# Reading an antibody interface with an HNH nuclease domain protein

The starting design is an antibody Fv whose heavy and light chains meet over a surface loop of the target, an HNH nuclease domain-containing protein from Mycoplasmopsis columbina.

Target: MQINRDKALALWEKHYGYRTEAKDFAGRIMYKNAYGNQDSDYGWNIHHIFPVAKGGTNIEHNLVCANIETNWEAGDKINFWANGRLFSVQKVEAINDRKAYEIFELEN

Starting design: VH: QVQLKESGPGILQPSQTLSLTCSFSGFSLTDVTTVMSWIRQPSGKGLEWLAHILWSDLKFYNPSLKSRLKISKDTSNNQVFLKITSVDTADTATYYCVQVKKFYWGQGTSVTVSS VL: DIVLTQSPGSLAVSLGQRATISCRASESADFQGETYLHWYQQKPGQPPKLLIYRASNRASGIPDRFSGSGSRTDFTLTINPVEADDVATYYCQQEDNNSLTFGAGTKLEIK

A model of the two together, with the target as the first chain:
């Protein structure tokens, strides 16, 4: 599933307000003006918490901003390493009667 | 080459609406990182933030003044506006237009609310 | 609401000496390990001029005698040595996701 640029920037503003830089869940830096820029160390895109390949959707609570490298490391996986840290996508309490997922960092 | 210039009425009376315009050049409201703000300073006193407006038209207001403030923009003409309703003498100040992420300040415009 | 408390409200310092200005925030000024507190200098009849951004980074064209330090809630601006051109009011400013907050200012004078 594809998120257009305007919707991605709106998600950024919802999560970070007027800030022009932030860190993703793995601690990698993102610059707001580097959306989709694969040539930047600070490029970011929308990451689906529960992967689309496994039935994840574009529902807002399934979306986060993530550095492009973090997105690559996560791939379509439920358990993955990103930025030297271990993560797991786990089902949580339903939101508005819909299944919800979150990314948890695992102890190692 | 960056310029910000505020304009306003100079003097107005209590209960009127203060209308301010910021005209700028050297940057654009089409830039997704542009955040335009109004900040005021009474003579001999500190600085008070009033409002932000983003490229996306998302707006933030100082909570203590929110009921009296309205910020807006005209992207194609590089302008930002502020209205303050029901003014009184406490609204007497220099009003600054600011691009806050670049730390660009206008020279300010003086506003006096005369009883 | 984040409150910034500057101290002292004013100080007089001899030329060539050190001036130290404190800013204390009621809540942490950090976000994701980065500090969002800035220092401005303002001379009469002028808008504020950026001195220090993100607690410790000098703005372009600011001399080395200005320095900033601190994190979370406690911040310091140091002017060493003080010169005649430094007579001004100094403000700290914090930003969060949605808003800006300023300290009340510290007036520096030459003894």
């Amino acid at each position: 599933m594809q998120i257009n640029r305007d919707k991605a920037l709106a998600l950024w503003e919802k999560h970070y307000g007027y800030r022009t830089e932030a860190k993703d869940f793995a601690g990698r830096i993102m610059y707001k003006n580097a959306y989709g820029n694969q040539d930047s160390d600070y490029g970011w895109n929308i990451h689906h918490i529960f992967p689309v390949a496994k039935g994840g959707t574009n529902i807002e609570h399934n979306l986060v901003c993530a550095n492009i490298e973090t997105n690559w490391e996560a791939g379509d996986k439920i358990n993955f390493w990103a930025n030297g840290r271990l993560f797991s996508v786990q089902k949580v309490e339903a939101i508005n009667d819909r299944k919800a997922y979150e990314i948890f960092e695992l102890e190692n | 080459q960056v310029q910000l210039k505020e304009s306003g009425p100079g003097i107005l009376q209590p209960s009127q609406t203060l209308s301010l315009t910021c005209s700028f050049s050297g940057f654009s409201l089409t830039d997704v990182t542009t955040v335009m703000s109004w900040i005021r300073q009474p003579s001999g006193k500190g600085l008070e933030w009033l409002a932000h407006i983003l490229w996306s038209d998302l707006k933030f207001y100082n909570p203590s003044l929110k009921s009296r403030l309205k910020i807006s923009k005209d992207t194609s003409n590089n302008q930002v506006f502020l209205k303050i309703t029901s003014v009184d003498t406490a609204d007497t100040a220099t009003y600054y237009c600011v691009q806050v992420k670049k730390f660009y300040w206008g020279q300010g415009t003086s506003v006096t609310v005369s009883s | 609401d984040i409150v910034l408390t500057q101290s002292p409200g004013s100080l007089a310092v001899s030329l060539g000496q050190r001036a130290t200005i404190s800013c204390r925030a009621s809540e942490s000024a950090d976000f994701q390990g980065e500090t969002y507190l800035h220092w401005y200098q303002q001379k009469p009849g002028q808008p504020p001029k950026l001195l220090i951004y993100r607690a410790s980074n000098r703005a372009s064209g600011i001399p080395d005698r200005f320095s900033g330090s601190g994190s979370r809630t406690d911040f310091t601006l140091t002017i060493n040595p003080v010169e005649a051109d430094d007579v001004a009011t100094y403000y700290c400013q914090q930003e969060d996701n949605n808003s800006l907050t300023f300290g009340a200012g510290t007036k520096l004078e030459i003894k």

Numbering runs sequentially along each chain, and antibody residues are marked heavy or light. Target Tyr18 lies among heavy Val35, His52, Leu54 and Lys101 and hydrogen-bonds with CDR-L3. On one side, CDR-H2 meets a target helix at Leu9 and Glu13. On the other, the light chain reaches target Arg19, Glu21 and Lys23.

Every structure and outcome here is a computer model's view of the interface, not a laboratory measurement. Each mutant is made from the best design so far, the incumbent, and compared with it.

## Heavy Ser56Ala and light Glu95Arg

Does this mutant enhance binding to the target?

Prediction: No, it greatly reduces binding.

Heavy Ser56 in CDR-H2 hydrogen-bonds to target Glu13, and light Glu95 in CDR-L3 to target Tyr18. Alanine lacks the hydroxyl, while arginine adds length and reverses the charge. The mutant has no reliable pose, and either change could be responsible.

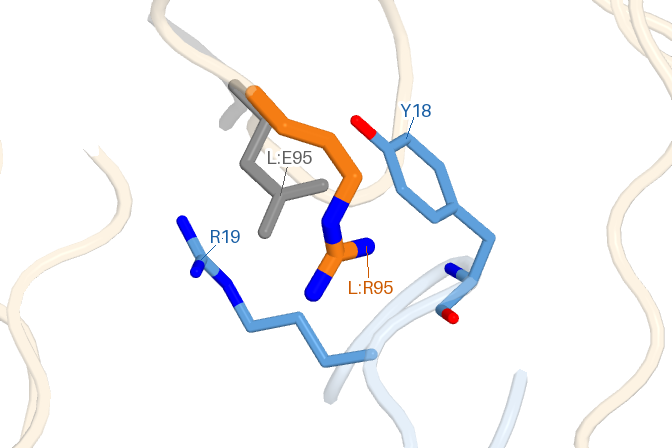
Light Glu95Arg is laid onto the earlier pose by target Tyr18 and Arg19, with the old side chain gray, the new orange and the target blue. Only one of the repeated predictions is pictured each time, with dashes for its possible hydrogen bonds; the discussion ignores those that don't recur across predictions.

## Light Gln32Ser and light Arg54Glu

Do these changes tend to improve or spoil binding?

Prediction: They tend to spoil it.

Light Gln32 in CDR-L1 hydrogen-bonds with target Lys23, which the shorter serine only grazes. Light Arg54 in CDR-L2 forms a salt bridge with target Glu21, whereas glutamate, sharing its charge, finds no stable partner. Both losses may contribute.

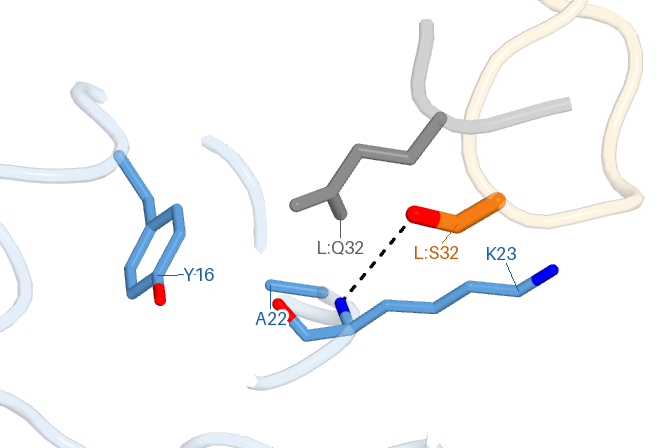
Light Gln32Ser is shown with target Tyr16, Ala22 and Lys23.

## Heavy Leu54Pro and heavy Leu58Lys

Is this pair an upgrade over the incumbent for binding?

Prediction: No, it's a downgrade.

Heavy Leu54 rests against target Glu13 and Tyr18, and proline keeps neither contact. Heavy Trp55 also loses its hydrogen bond to Glu13, so CDR-H2 may be distorted. Lysine at heavy 58 merely brushes Glu13, as leucine does, and gains no salt bridge.

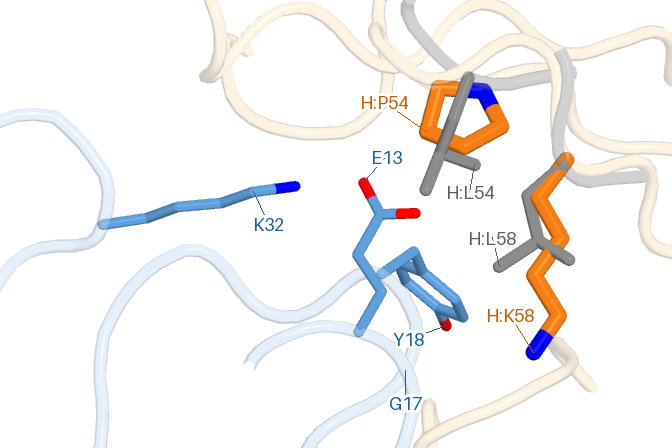
Heavy Leu54Pro and Leu58Lys appear near target Glu13 and Tyr18.

## Light Arg54Tyr, light Glu95Pro and light Asp96Tyr

Will the target be bound less tightly after these changes?

Prediction: Yes, far less tightly.

No dependable pose emerges. The changes remove the charge that pairs with target Glu21 and alter two CDR-L3 residues that hydrogen-bond to target Tyr18. Proline could reshape that loop, but the three effects cannot be separated.

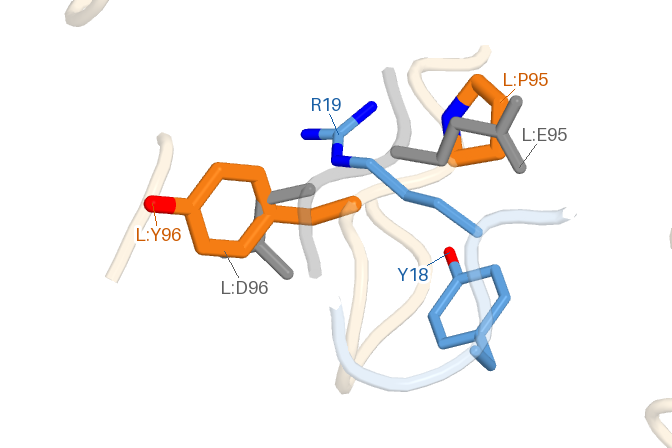
Light Glu95Pro and Asp96Tyr are laid onto the earlier pose beside target Tyr18 and Arg19.

## Heavy Val32Trp, heavy Val35Glu and light Asp96Tyr

Could you say whether this combination is favourable for binding?

Prediction: No, it is strongly unfavourable.

In CDR-H1, heavy Val32 meets target Lys32 and Asn33, and heavy Val35 touches target Tyr18. The mutant puts bulk at the first site and charge at the second, while replacing light Asp96, whose backbone bonds to Tyr18. Its placement is uncertain, leaving the cause open.

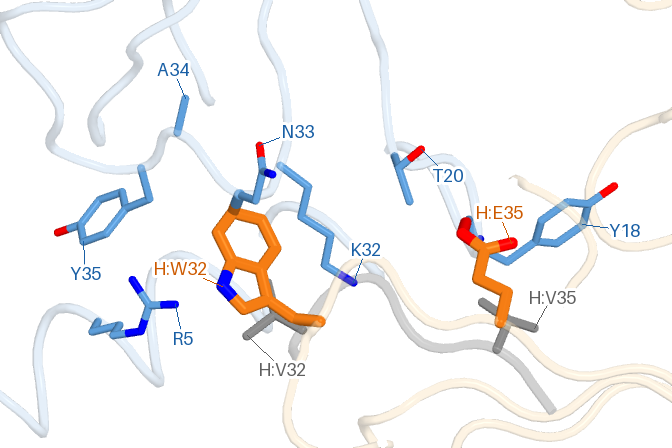
Heavy Val32Trp and Val35Glu are shown with target Tyr18, Lys32 and Asn33.

## Heavy Lys101Leu

How does this mutant stack up against the incumbent on binding?

Prediction: Ahead of it.

Heavy Lys101 in CDR-H3 lies against target Tyr18 and Thr20 without a salt bridge. Leucine keeps the Tyr18 contact, probably avoiding the cost of partly burying an unpaired charge. Light Asn98 also engages Tyr18, although light Arg54 loses its bridge to target Glu21. This mutant becomes the incumbent.

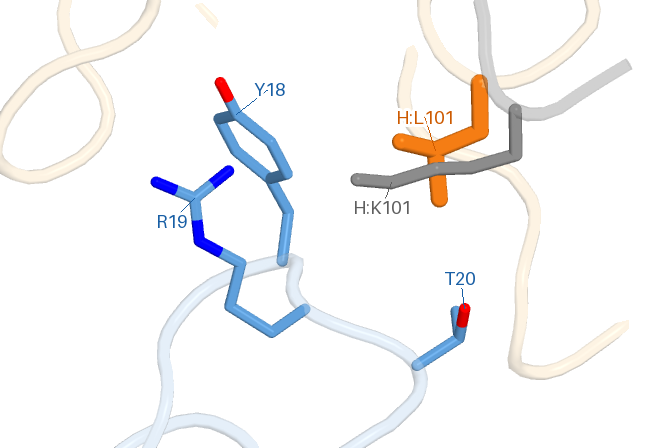
Heavy Lys101Leu sits beside target Tyr18, Arg19 and Thr20.

## Heavy Trp55Arg and light Gln32Phe

Does this mutant enhance binding to the target?

Prediction: No, binding is essentially unaltered.

Heavy Trp55 covers target Asp6, Leu9 and Glu13. Arginine keeps Leu9 and forms a salt bridge with Asp6, but approaches the like charge of target Arg5. Light Phe32 trades a hydrogen bond to the target Lys23 backbone for wider packing along that strand. Gains and losses may cancel, and neither change is kept.

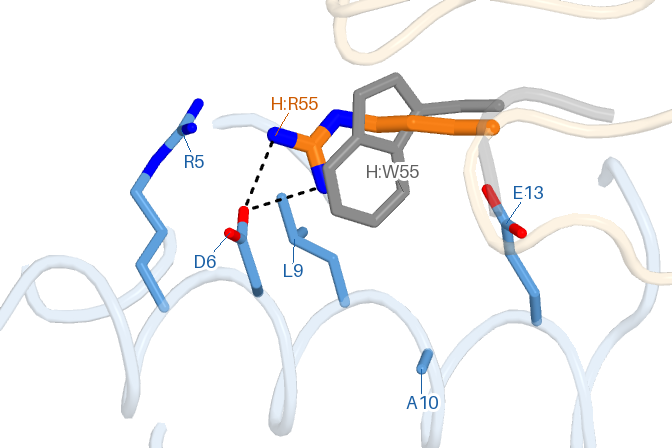
Heavy Trp55Arg faces target Arg5, Asp6, Leu9 and Glu13.

## Heavy Val35Ala

Does this change tend to improve or spoil binding?

Prediction: It seems to do neither.

Alanine still touches target Tyr18, and heavy Val100 now reaches the ring too, perhaps making up for the lost bulk. The incumbent keeps valine.

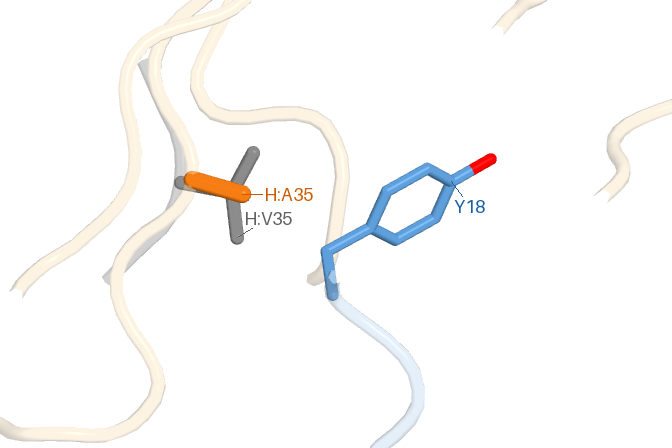
Heavy Val35Ala is shown against target Tyr18.

## Heavy Val35Tyr

Is this change an upgrade over the incumbent for binding?

Prediction: No, it's a downgrade.

Tyrosine also contacts target Tyr18, but heavy Leu101 and light Asn98 lose their hold on it. Since alanine is tolerated, the likely problem is a large ring crowding the pocket.

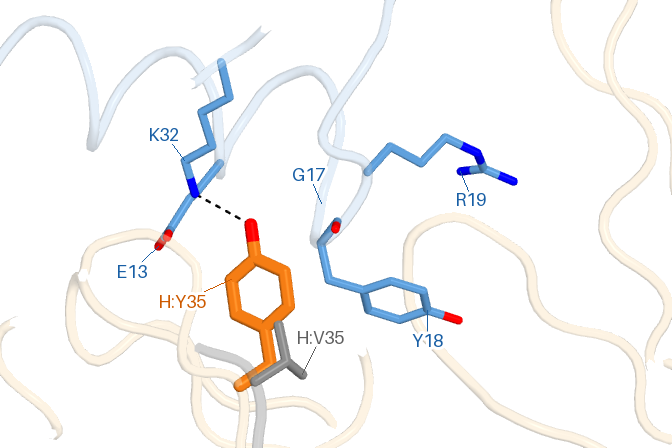
Heavy Val35Tyr appears with target Gly17, Tyr18 and Arg19.

## Heavy Ser56Ile

Will the target be bound less tightly after this change?

Prediction: Yes, much less tightly.

Heavy Ser56 touches target Ala10 and hydrogen-bonds to target Glu13 through both side chain and backbone. Isoleucine loses both bonds and simply leans on Glu13. This lone change suggests that the carboxylate needs a small polar partner here.

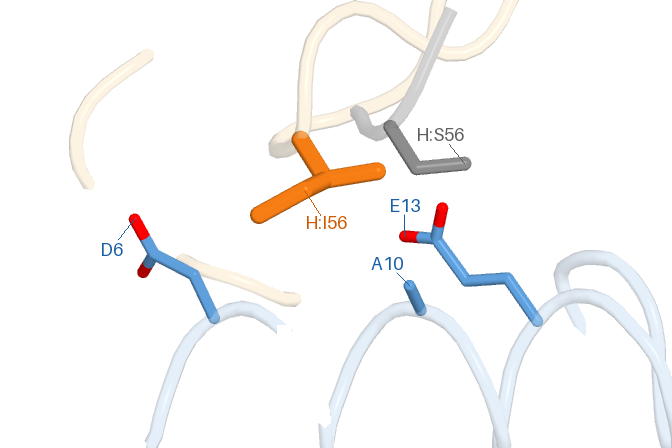
Heavy Ser56Ile faces target Asp6, Ala10 and Glu13.

## Heavy His52Ile and light Asp96Ala

Would you call these changes favourable for binding?

Prediction: Yes, favourable.

Isoleucine keeps the contact of heavy His52 with target Tyr18 and offers a more hydrophobic surface. Light Asp96 has no consistent contact in the incumbent, whereas alanine bonds to Tyr18 through its backbone. Heavy Phe60 joins the pocket and the light Arg54 salt bridge returns, though light Glu95 and Asn98 lose hydrogen bonds to Tyr18. A less polar pocket may explain the gain, and both changes are carried forward.

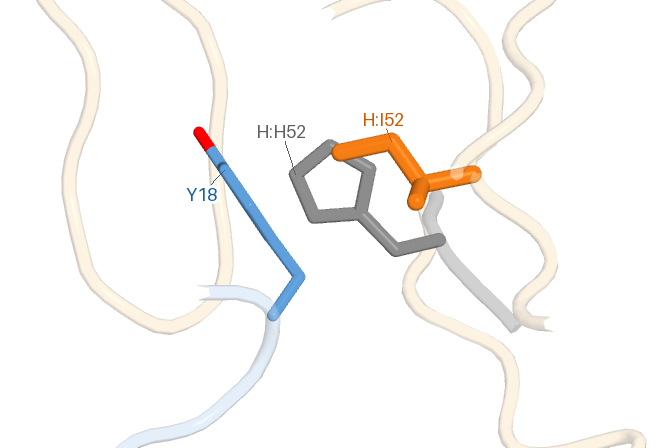
Heavy His52Ile lies next to target Tyr18.

## Heavy Ser56Tyr, light Tyr36Glu and light Glu95Trp

How does this mutant compare with the incumbent on binding?

Prediction: Far behind it.

Large rings replace heavy Ser56, a partner of target Glu13, and light Glu95, which lines target Tyr18. Glutamate replaces the light Tyr36 ring that lies against target Arg19. No trustworthy pose results. Losing the serine fits the earlier pattern, but all three changes may matter.

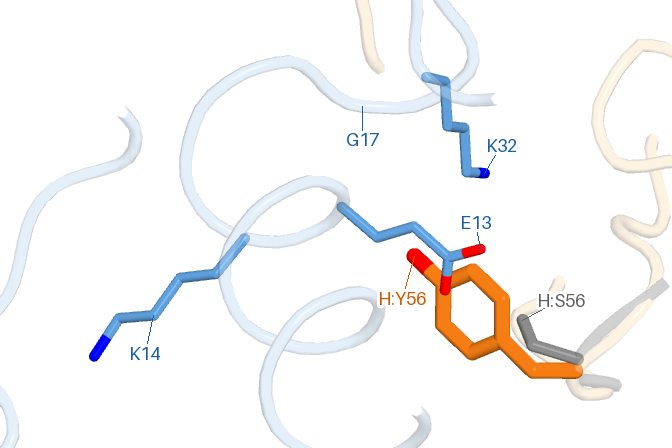
Heavy Ser56Tyr is laid onto the earlier pose near target Glu13 and Lys14.

## Heavy Thr33Asp

Does this mutant enhance binding to the target?

Prediction: No, binding is about the same.

Heavy Thr33 in CDR-H1 nestles against target Thr20 and Asn33. Aspartate only skims them and forms no salt bridge with nearby target Lys32, so this packing seems to contribute little. Threonine stays.

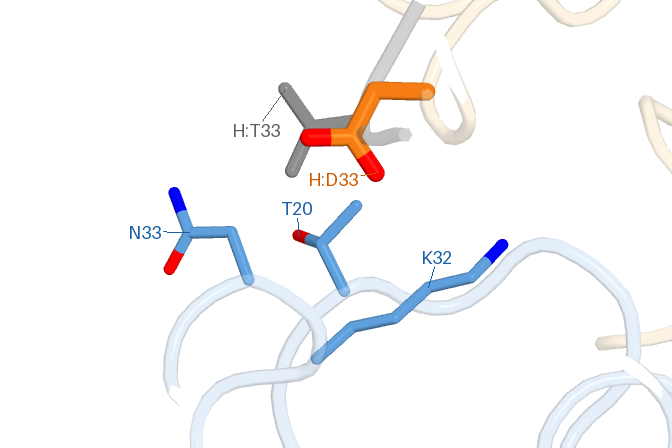
Heavy Thr33Asp is shown with target Thr20, Lys32 and Asn33.

## Heavy Thr33Pro

Does this change tend to improve or spoil binding?

Prediction: It tends to spoil it severely.

The model cannot place this mutant with confidence. Because aspartate gives up most of the same contacts harmlessly, proline probably acts through the backbone, restricting the shape of CDR-H1.

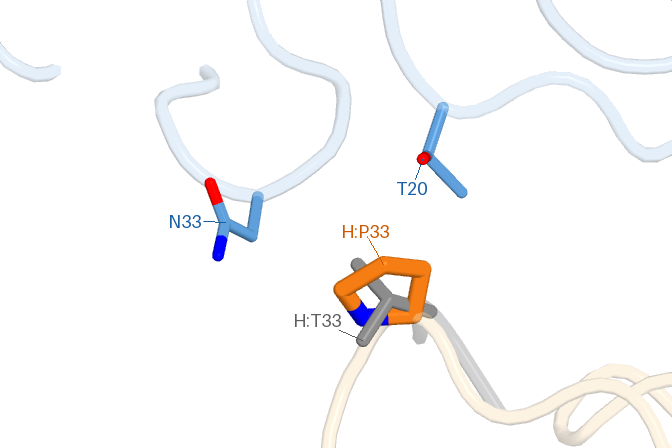
Heavy Thr33Pro is laid onto the earlier pose by target Thr20 and Asn33.

## Heavy Phe60Tyr, light Gly33Glu and light Asn97Gly

Is this trio an upgrade over the incumbent for binding?

Prediction: Yes, it's an upgrade.

Heavy Tyr60 preserves aromatic packing on target Tyr18. Light Glu33 forms a salt bridge with target Lys23, where glycine makes no lasting contact. Light Gly97 gives up asparagine's contacts with target Tyr16 and Arg19 but adds a second backbone hydrogen bond to Tyr18, perhaps by letting CDR-L3 settle closer. Light Ala96 gains a backbone bond to Arg19, while the light Arg54 bridge disappears. The credit cannot be divided, and all three changes enter the incumbent.

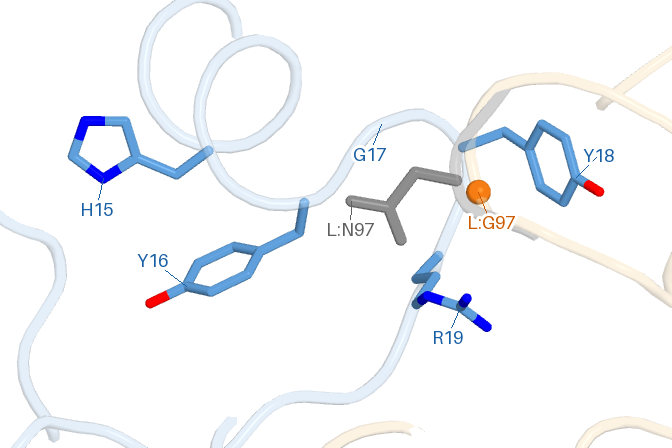
Light Asn97Gly is shown along target Tyr16, Gly17, Tyr18 and Arg19.

## Heavy Leu54Ile, light Glu33Lys and light Leu100Phe

Will the target be bound less tightly after these changes?

Prediction: Yes, less tightly.

Heavy Ile54 keeps target Glu13 but loses target Tyr18, as does heavy Leu101. Light Lys33 cannot pair with target Lys23, although light Glu34 takes over the bridge. Light Phe100 loses leucine's faint touch on Tyr18. Looser packing around that ring is a plausible cause.

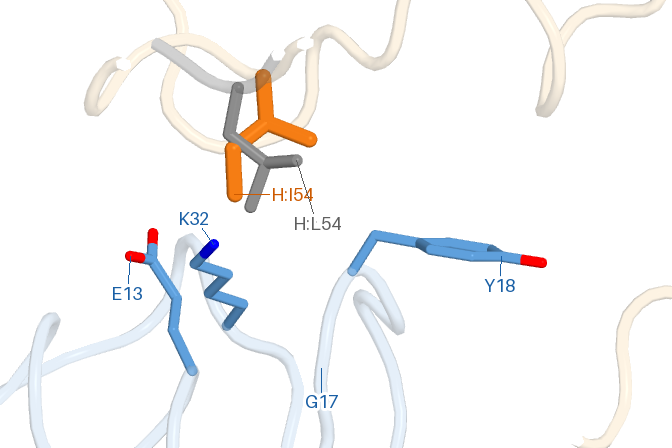
Heavy Leu54Ile appears near target Glu13 and Tyr18.

## Light Gln32Tyr and light Gly97Asp

Could you say whether this pair is favourable for binding?

Prediction: No, it is strongly unfavourable.

Light Tyr32 abandons target Ala22 and Lys23 for target Tyr16. Light Asp97 loses both of glycine's bonds to target Tyr18 and only grazes target Arg19, while light Ala96 loses its Tyr18 bond too. Disrupted CDR-L3 backbone pairing is a likely contributor, though neither change is tested alone.

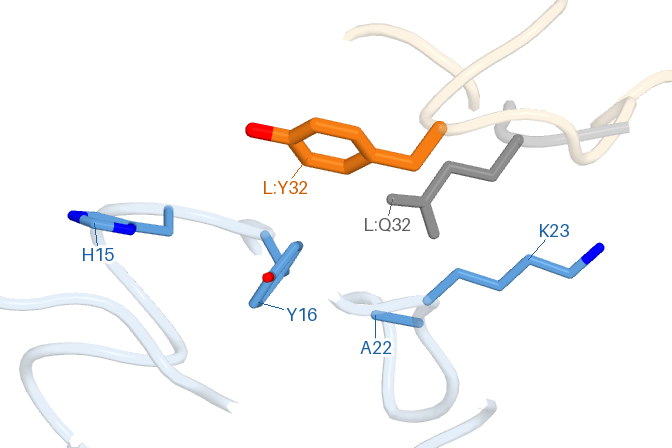
Light Gln32Tyr is shown with target Tyr16, Ala22 and Lys23.

## What the predictions favor

The best design carries heavy His52Ile, Phe60Tyr and Lys101Leu with light Gly33Glu, Asp96Ala and Asn97Gly. It is predicted to bind far better than the start, with a confidently modelled interface.

Final design: VH: QVQLKESGPGILQPSQTLSLTCSFSGFSLTDVTTVMSWIRQPSGKGLEWLAIILWSDLKYYNPSLKSRLKISKDTSNNQVFLKITSVDTADTATYYCVQVLKFYWGQGTSVTVSS VL: DIVLTQSPGSLAVSLGQRATISCRASESADFQEETYLHWYQQKPGQPPKLLIYRASNRASGIPDRFSGSGSRTDFTLTINPVEADDVATYYCQQEAGNSLTFGAGTKLEIK

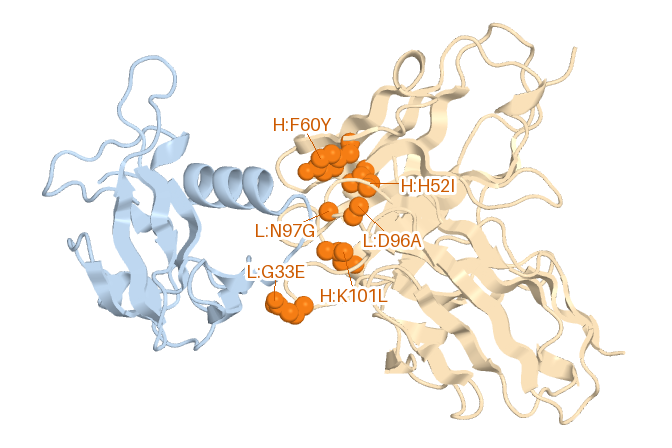
The final complex shows the target in pale blue, the binder in pale orange and the side chains that differ from the start as orange spheres.

Above all, the predictions favor enclosing target Tyr18. That means uncharged, largely hydrophobic side chains at heavy 52, 54, 60 and 101, a small one at heavy 35, and small residues at light 96 and 97 whose backbones supply hydrogen bonds. Light Glu95 is best retained, though it is only ever changed alongside other residues.

Around this core, the predictions favor heavy Ser56 for target Glu13, light Phe31 and Tyr36 against target Arg19, and light Gln32 with an acidic neighbour for target Lys23. They argue against bulk at heavy 35 or 56, proline in the contacting loops, and changes that pull the CDR-L3 backbone away from Tyr18.